# Mutating a minibinder against a Streptomyces EF-hand protein

A tryptophan in a loop is the landmark of this site on an EF-hand domain-containing protein from Streptomyces. Beside it, the target's helices form a hydrophobic pocket with charged residues at its rim. The binder is a helical miniprotein of 94 residues. All structures and outcomes here are in silico predictions, and none has been measured.

Target sequence: MANIEEARKEFDRIDTDGDGEITAAEFKTALAQGGDWNVTEAVAESIIKSRDLDGDKKLSFDEFWAHLSK

Starting binder sequence: SSFAEARRLIRDLKAAAAELRRVAKEHAHVLTTPLEPFFISDLIDVSLAHIAKMERQVKEGDLNEEDVRLARDLVSVARNAIRKIEEMAEAARN

Backbone model:
């Protein structure tokens, strides 16, 4: 079970540009580092788009944490 | 035909999404990083939404090829996720 401190560390690791949001490409790359989840770019984009309330095609920490915390 | 494939993909994605939900719930303890449960949850949600979208396209006879390609990807990724969670669960048992 994730806590907010672990979620922040994971998010910051994924957010390689350091702009406070993660892209589909960063998301896909991070999953590949954790093992062979075999996520395609299309699937990663779909996931990011499903949570992208701002319409900027990126995922914020608040969006990331909201799903982990329920 | 494209419609035959679409019907097959809808069936397969329904089965894969349901199984992924069951397996991830059963083995939640092996999903130890925050990214993993986030990914699994969203993969299921996107899959269910995409099923509904494709069911409408098949019914109306207006199939979108880009959506067919995404459905192929979703089935493949969901099946791989099931396999990987089961492997992680087996490793944790040993």
């Amino acid at each position: 079970m994730a806590n907010i401190e672990e979620a922040r560390k994971e998010f910051d690791r994924i957010d390689t540009d350091g702009d406070g949001e993660i892209t589909a490409a960063e998301f896909k790359t991070a999953l590949a580092q954790g093992g062979d989840w075999n996520v395609t770019e299309a699937v990663a984009e779909s996931i990011i788009k499903s949570r992208d309330l701002d319409g900027d095609k990126k995922l914020s920490f608040d969006e990331f944490w909201a799903h982990l915390s329920k | 035909s494209s419609f035959a494939e679409a019907r097959r993909l809808i069936r397969d994605l329904k089965a894969a999404a349901a199984e992924l939900r069951r397996v991830a719930k059963e083995h939640a303890h092996v999903l130890t990083t925050p990214l993993e449960p986030f990914f699994i949850s969203d993969l299921i949600d996107v899959s269910l939404a995409h099923i509904a979208k494709m069911e409408r396209q098949v019914k109306e006879g207006d199939l979108n090829e880009e959506d067919v390609r995404l459905a192929r990807d979703l089935v493949s990724v969901a099946r791989n996720a099931i396999r990987k969670i089961e492997e992680m669960a087996e490793a944790a048992r040993n």

The binder's second helix lays Leu35, Phe38 and Phe39 into the pocket, while its third helix runs along the target's Trp37 loop and the helix that follows. Each trial mutates the current lead, initially the starting design, and is compared with it.

1. Is F38H predicted to improve complementarity with the target? No, predicted binding worsens. The binder's Phe38, in the second helix, nestles among the target's Phe27, Leu59, Phe64, His67 and Leu68. Histidine keeps most of these neighbors but loses Leu59, and the binder's Pro34 leaves the target's Ala2. A smaller, more polar ring probably suits this oily pocket less well.

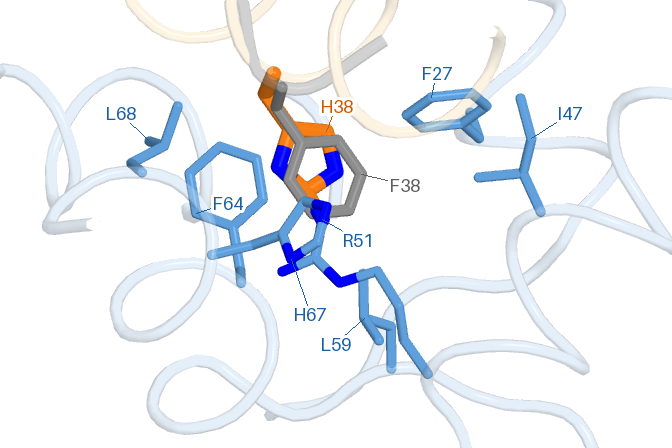
F38H near the target's Phe27, Leu59, Phe64, His67 and Leu68, with the old side chain gray, the new one orange and target residues blue. Each close-up shows one of several predicted models, with close polar atoms joined by dashes; the text counts only contacts that most of the models share.

2. Should I expect I85Y to leave binding intact, or change it? Expect it to stay about intact. Ile85, in the binder's third helix, rests against the target's Trp37, whereas tyrosine finds no lasting partner. The binder's Leu31 picks up a contact with that tryptophan, which may offset the loss.

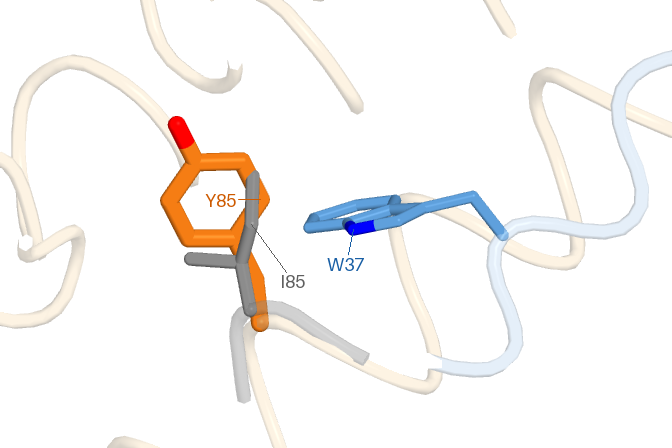
I85Y beside the target's Trp37.

3. Is F39L/L43I likely to make the binder stickier? No, it is predicted to be less sticky. In the second helix, Phe39 spans the target's Phe27, Leu31, Trp37, Val39 and Ile47. Leucine no longer reaches Ile47, and the binder's Ile40 loses Trp37. Position 43 only grazes the target with either side chain, so the lost ring is the likelier cause, though the mutations are not separated.

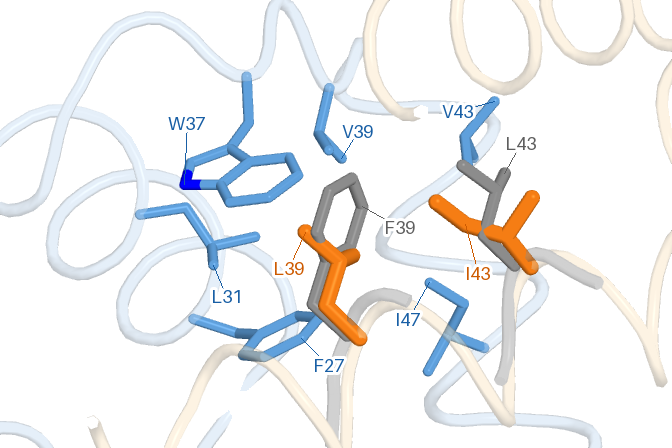
F39L/L43I with the target's Phe27, Leu31, Trp37, Val39, Val43 and Ile47.

4. Is T33R/L70S predicted to retain, exceed or fall short of the current lead's binding? It is predicted to fall short. In a binder loop, Thr33 just brushes the target's Glu10; arginine forms a salt bridge with it, hydrogen-bonds to the Ala30 backbone and touches Gly34. In the third helix, however, serine gives up Leu70's contacts with the target's Ala42 and Val43, and the binder's Pro34 loses Ala2 and Phe64. The lost packing may outweigh the new polar bonds.

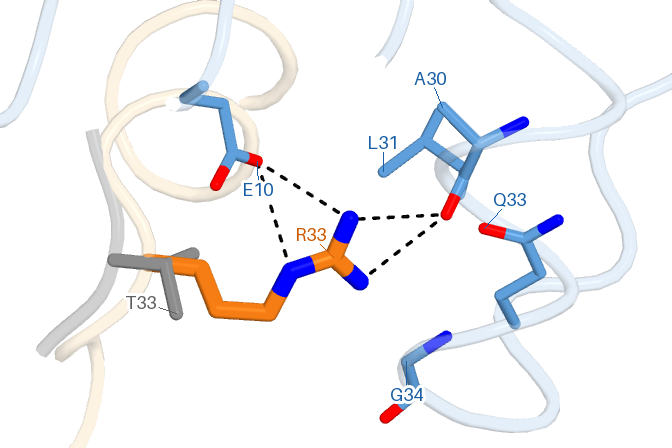
T33R near the target's Glu10, Ala30 and Gly34.

5. Could I40K/M88R boost predicted affinity for the target? No, it is predicted to reduce binding. Ile40 in the second helix and Met88 in the third both touch the target's Trp37. Lys40 loses that contact, while Arg88 keeps it and hydrogen-bonds to the Gly35 backbone. The binder's Leu31 and Glu36 gain interactions with Trp37, but its Pro34 comes away from the target's Ala2, Glu6 and Ala7. Two positive charges may be poor replacements for nonpolar cover here, although neither is tested alone.

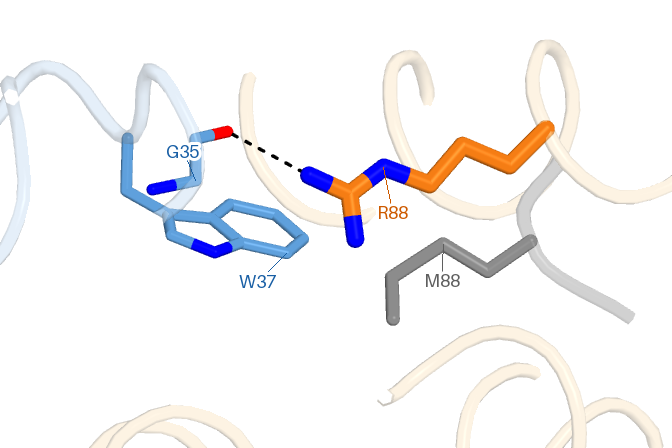
M88R beside the target's Gly35 and Trp37.

6. Is F39W expected to give a better fit at the interface? No, predicted binding worsens. Tryptophan still meets the target's Phe27, Leu31, Trp37 and Val39 but misses Ile47. The backbone of the binder's Phe38 gains a hydrogen bond to the target's His67, while Pro34 loses Ala2 and Phe64. The larger ring may nudge the helix out of its seat, suggesting that shape matters more than bulk.

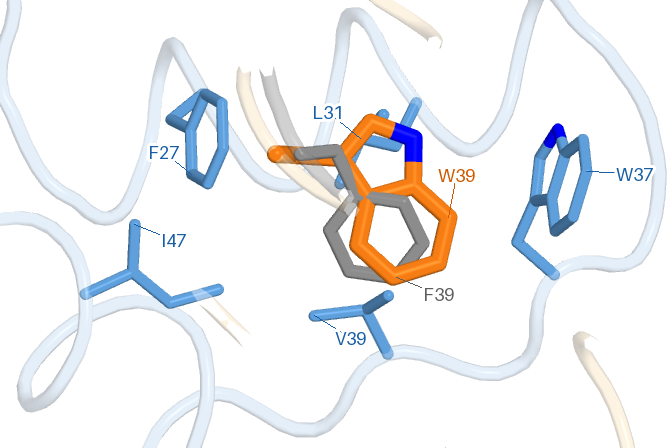
F39W among the target's Phe27, Leu31, Trp37, Val39 and Ile47.

7. Should I expect V77N to preserve binding, or alter it? Expect it to be roughly preserved. Val77, in the third helix, lies against the target's Val39 and Val43. Asparagine keeps Val43 and trades Val39 for hydrogen bonds to the side chain and backbone of Thr40. These may compensate for packing lost elsewhere: the binder's Pro34, Pro37 and Leu70 release the target's Phe64, Leu68 and Val43, respectively.

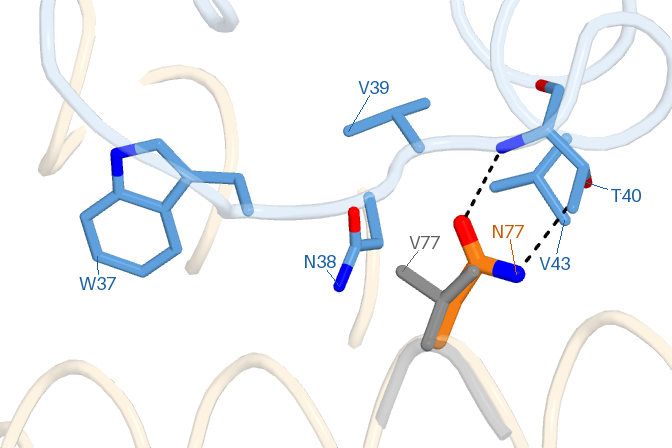
V77N near the target's Val39, Thr40 and Val43.

8. Is F39Y expected to make the binder grip more tightly? No, its modelled grip is about unchanged. Tyrosine keeps the target partners of Phe39, including Ile47, which leucine and tryptophan both miss. The binder's Pro37 loses the target's Leu68, and Val77 loses Val39, at no evident cost. A six-membered aromatic ring appears to be the shape this pocket accepts.

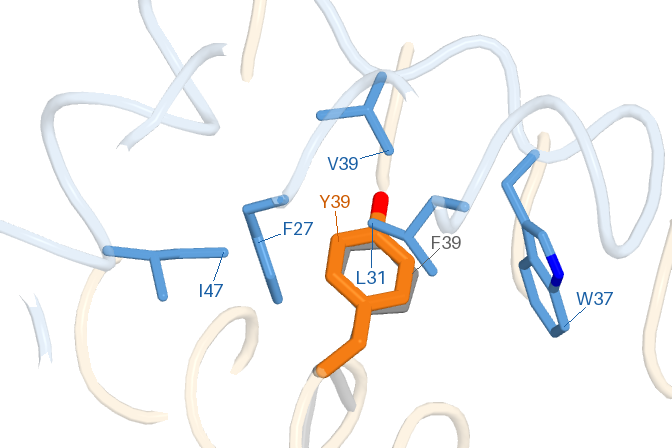
F39Y among the target's Phe27, Leu31, Trp37, Val39 and Ile47.

9. In the prediction, does F39D match, surpass or trail the current lead's binding? It trails by a wide margin. The variant cannot be placed on the target with confidence, so its contacts are unknown. Aspartate removes the ring and would bury a negative charge among hydrophobic side chains, which plausibly explains so large a drop.

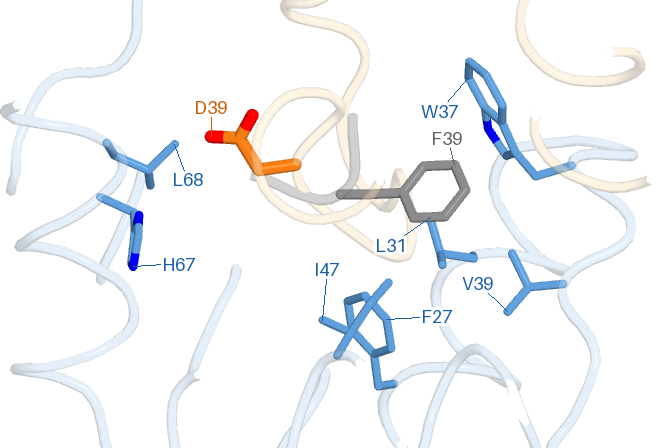
F39D laid onto the earlier design's pose, with the target's Phe27, Leu31, Trp37, Val39 and Ile47.

10. Could F38L/L70D raise the computed affinity? No, it is predicted to lower it. Leu38 keeps the target's Phe64, His67 and Leu68 but falls short of Phe27 and Leu59. Asp70 loses Val43 and only skims Ala42, and the binder's Pro34 parts from Ala2, Glu6 and Ala7. Both mutations strip away hydrophobic contact, so either or both could be responsible.

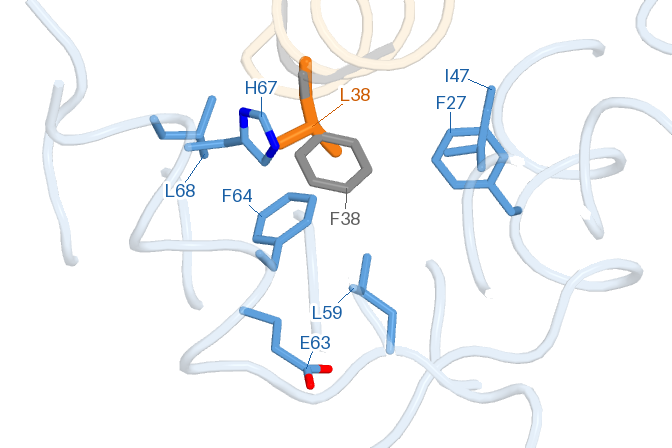
F38L near the target's Phe27, Leu59, Phe64, His67 and Leu68.

11. Is P37T/K84M predicted to improve complementarity? Yes, predicted binding improves, and this variant becomes the current lead. In the second helix, Thr37 touches the target's Leu68 as proline did. In the third, Met84 follows lysine along Gly35, Asp36 and Trp37. The binder's Phe38 gains the target's Ile47, while Pro34 loses Ala2. Removing proline may let the helix settle, and uncharged methionine may suit the tryptophan, but neither mutation can be credited alone.

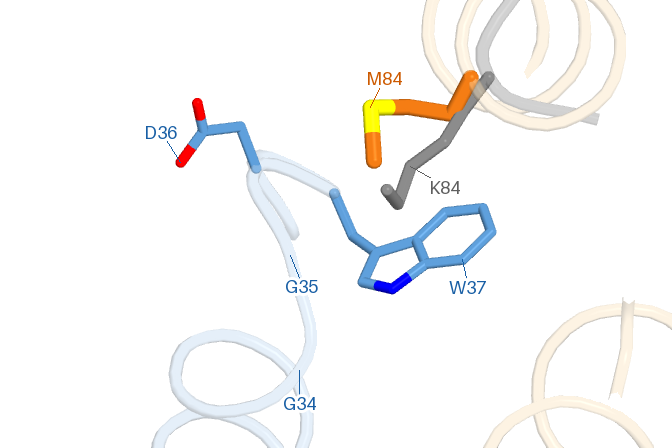
K84M along the target's Gly35, Asp36 and Trp37.

12. Should I expect D42S to leave binding as it is, or change it? Expect a change for the better, and D42S is carried forward in the current lead. Asp42, in the second helix, touches the target's Ile47 and His67 and forms a salt bridge with Arg51. Serine leaves His67, keeps Ile47 and hydrogen-bonds to Arg51. The binder's Asp45, already paired with that arginine, now also nestles against it. A small neutral residue is probably easier to bury beside Ile47 than a second carboxylate.

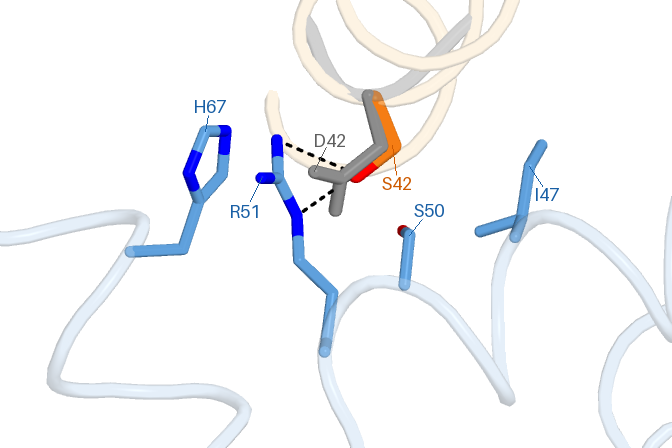
D42S near the target's Ile47, Arg51 and His67.

13. Is K59R likely to make the binder stickier? No, predicted binding is about the same. Position 59 lies in the binder's second helix, away from the interface. Neither side chain engages the target, and the positive charge is conserved.

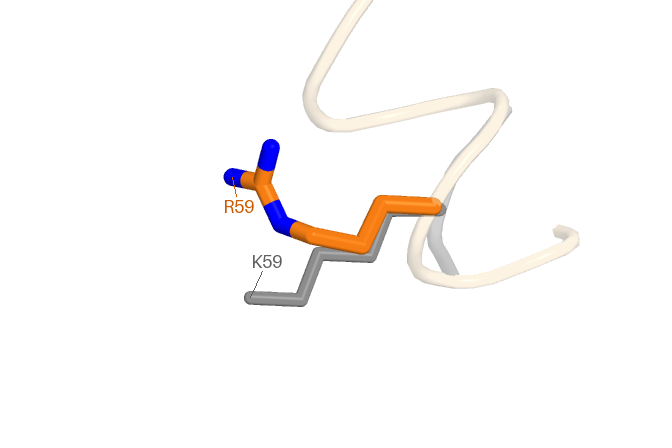
K59R, with no target residue close enough to draw.

14. Is E26K/I51V predicted to retain, exceed or fall short of the current lead's binding? It is predicted to retain it, roughly. The charge reversal is in the first helix, and the shortened hydrophobic side chain is in the second. Neither position holds a contact with the target before or after.

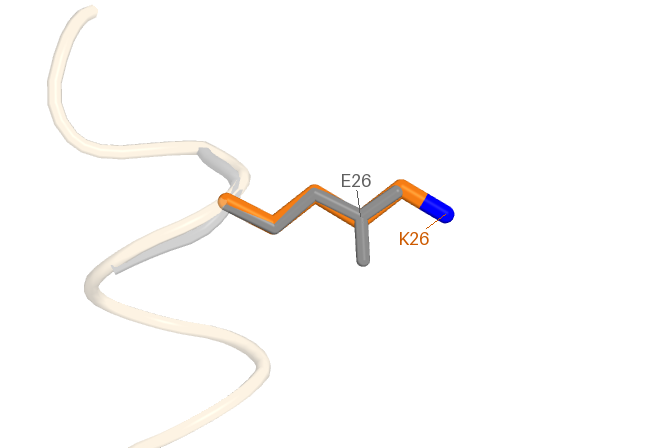
E26K, with no target residue near enough to show.

15. Could E19R/A71L strengthen modelled binding? No, binding is predicted to stay about level. Arg19 reverses a charge in the first helix, and Leu71 adds bulk in the third. Although position 71 adjoins the binder's interface residue Leu70, neither new side chain settles against the target, and neither did the old ones.

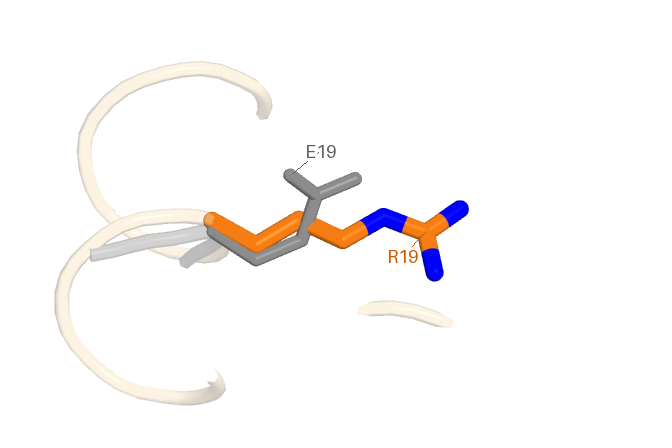
E19R, with no target residue within drawing range.

16. Is L13G/N64S expected to improve the fit to the target? No, predicted binding is essentially unchanged. Position 13, in the first helix, and position 64, in a binder loop, remain clear of the target. The binder's Asp45 loses its packing against the target's Arg51 without apparent penalty. Glycine generally destabilizes helices, however, and level predicted binding does not establish an equally stable fold.

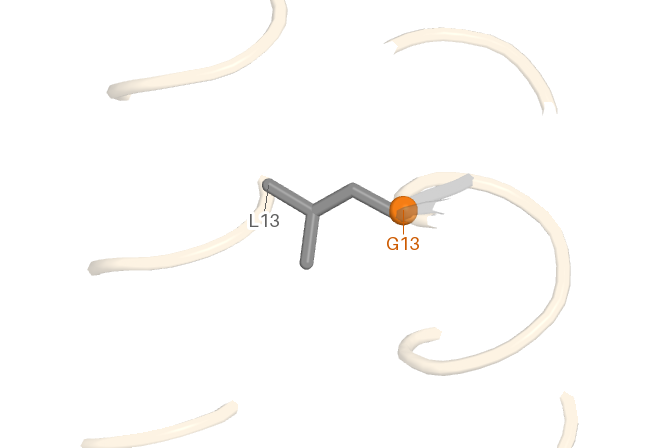
L13G, with no target residue nearby to display.

17. Should I expect S42Y/L70N to leave binding intact, or change it? Expect a change for the worse. Tyr42 lies against the target's Ile47, Arg51 and His67, and hydrogen-bonds to His67 instead of Arg51. Meanwhile the binder's Phe38 loses His67, and Asp45 loses Arg51, salt bridge included. Asn70 only brushes the target's Ala42, where leucine covered Ala42, Val43 and Ser46. Crowding by tyrosine and the loss of leucine may both contribute.

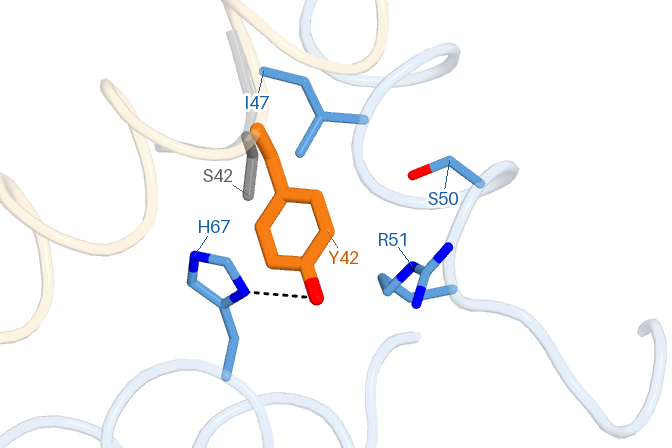
S42Y near the target's Ile47, Arg51 and His67.

18. Is F39Y likely to make the binder stickier now that Thr37, Ser42 and Met84 are present? No, computed binding is about unchanged, as before. Tyrosine again reaches the target's Phe27, Leu31, Trp37, Val39 and Ile47, and the binder's Val77 again loses Val39. The hydroxyl seems to be tolerated without adding anything.

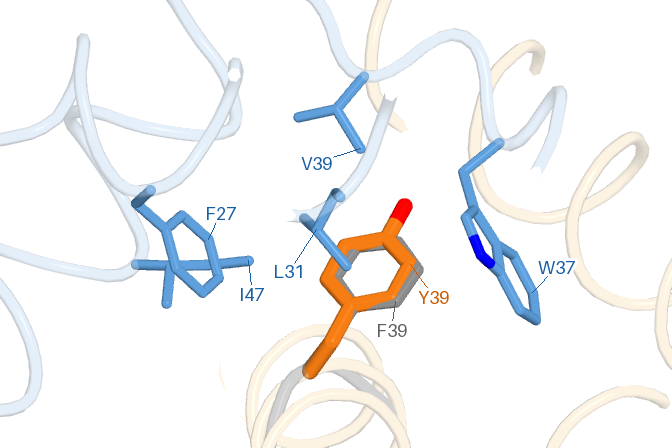
F39Y with the target's Phe27, Leu31, Trp37, Val39 and Ile47 around it.

19. In the prediction, does K25R match, surpass or trail the current lead's binding? It about matches it. This swap in the first helix keeps the positive charge, and neither lysine nor arginine makes a stable contact with the target.

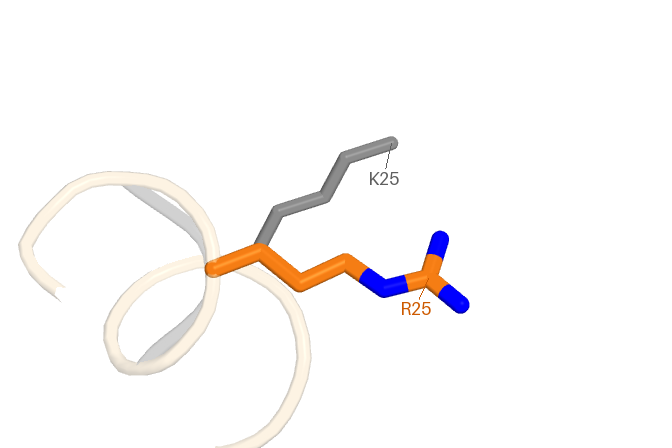
K25R, with no target residue close enough to include.

The best design overall is the lead from trial 12, carrying P37T/D42S/K84M. It is predicted to bind far better than the starting design, and its interface is modelled with confidence.

Final binder sequence: SSFAEARRLIRDLKAAAAELRRVAKEHAHVLTTPLETFFISSLIDVSLAHIAKMERQVKEGDLNEEDVRLARDLVSVARNAIRMIEEMAEAARN

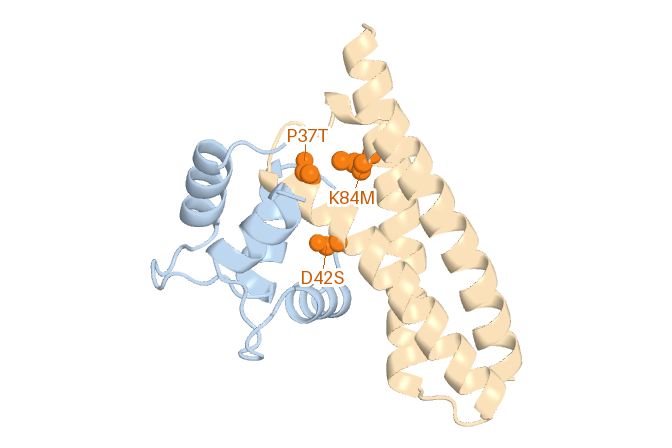
The whole final complex, with the target pale blue, the binder pale orange and the side chains that differ from the start as orange spheres.

The predictions favor a binder that fills this target's hydrophobic pocket with well-fitting aromatic rings. At binder position 38, phenylalanine reaches the target's Phe27 and Leu59. At position 39, phenylalanine or tyrosine spans the space from the target's Trp37 to Ile47. The binder's Pro34 and Leu35 also sit in this region, though neither is mutated here.

Around the target's Trp37, the favored design keeps nonpolar side chains: Ile40, Met88 and Met84, the last arriving together with Thr37. Binder position 85 tolerates tyrosine, and position 77 accepts an asparagine that bonds to the target's Thr40. Near the target's Arg51, the predictions prefer a small, neutral serine at position 42, with Asp45 supplying the salt bridge. Leu70 seems worth keeping against the target's Ala42 and Val43, since every variant with a polar replacement fares worse, though each also carries another mutation.

Above all, the predictions argue against aspartate at position 39. They also disfavor tryptophan there and histidine at 38, and, less certainly, leucine at either position, tyrosine at 42 and positive charges at 40 and 88 together. New polar bonds do not reliably repay lost hydrophobic packing, and the mutations tried away from the interface leave predicted binding about where it was.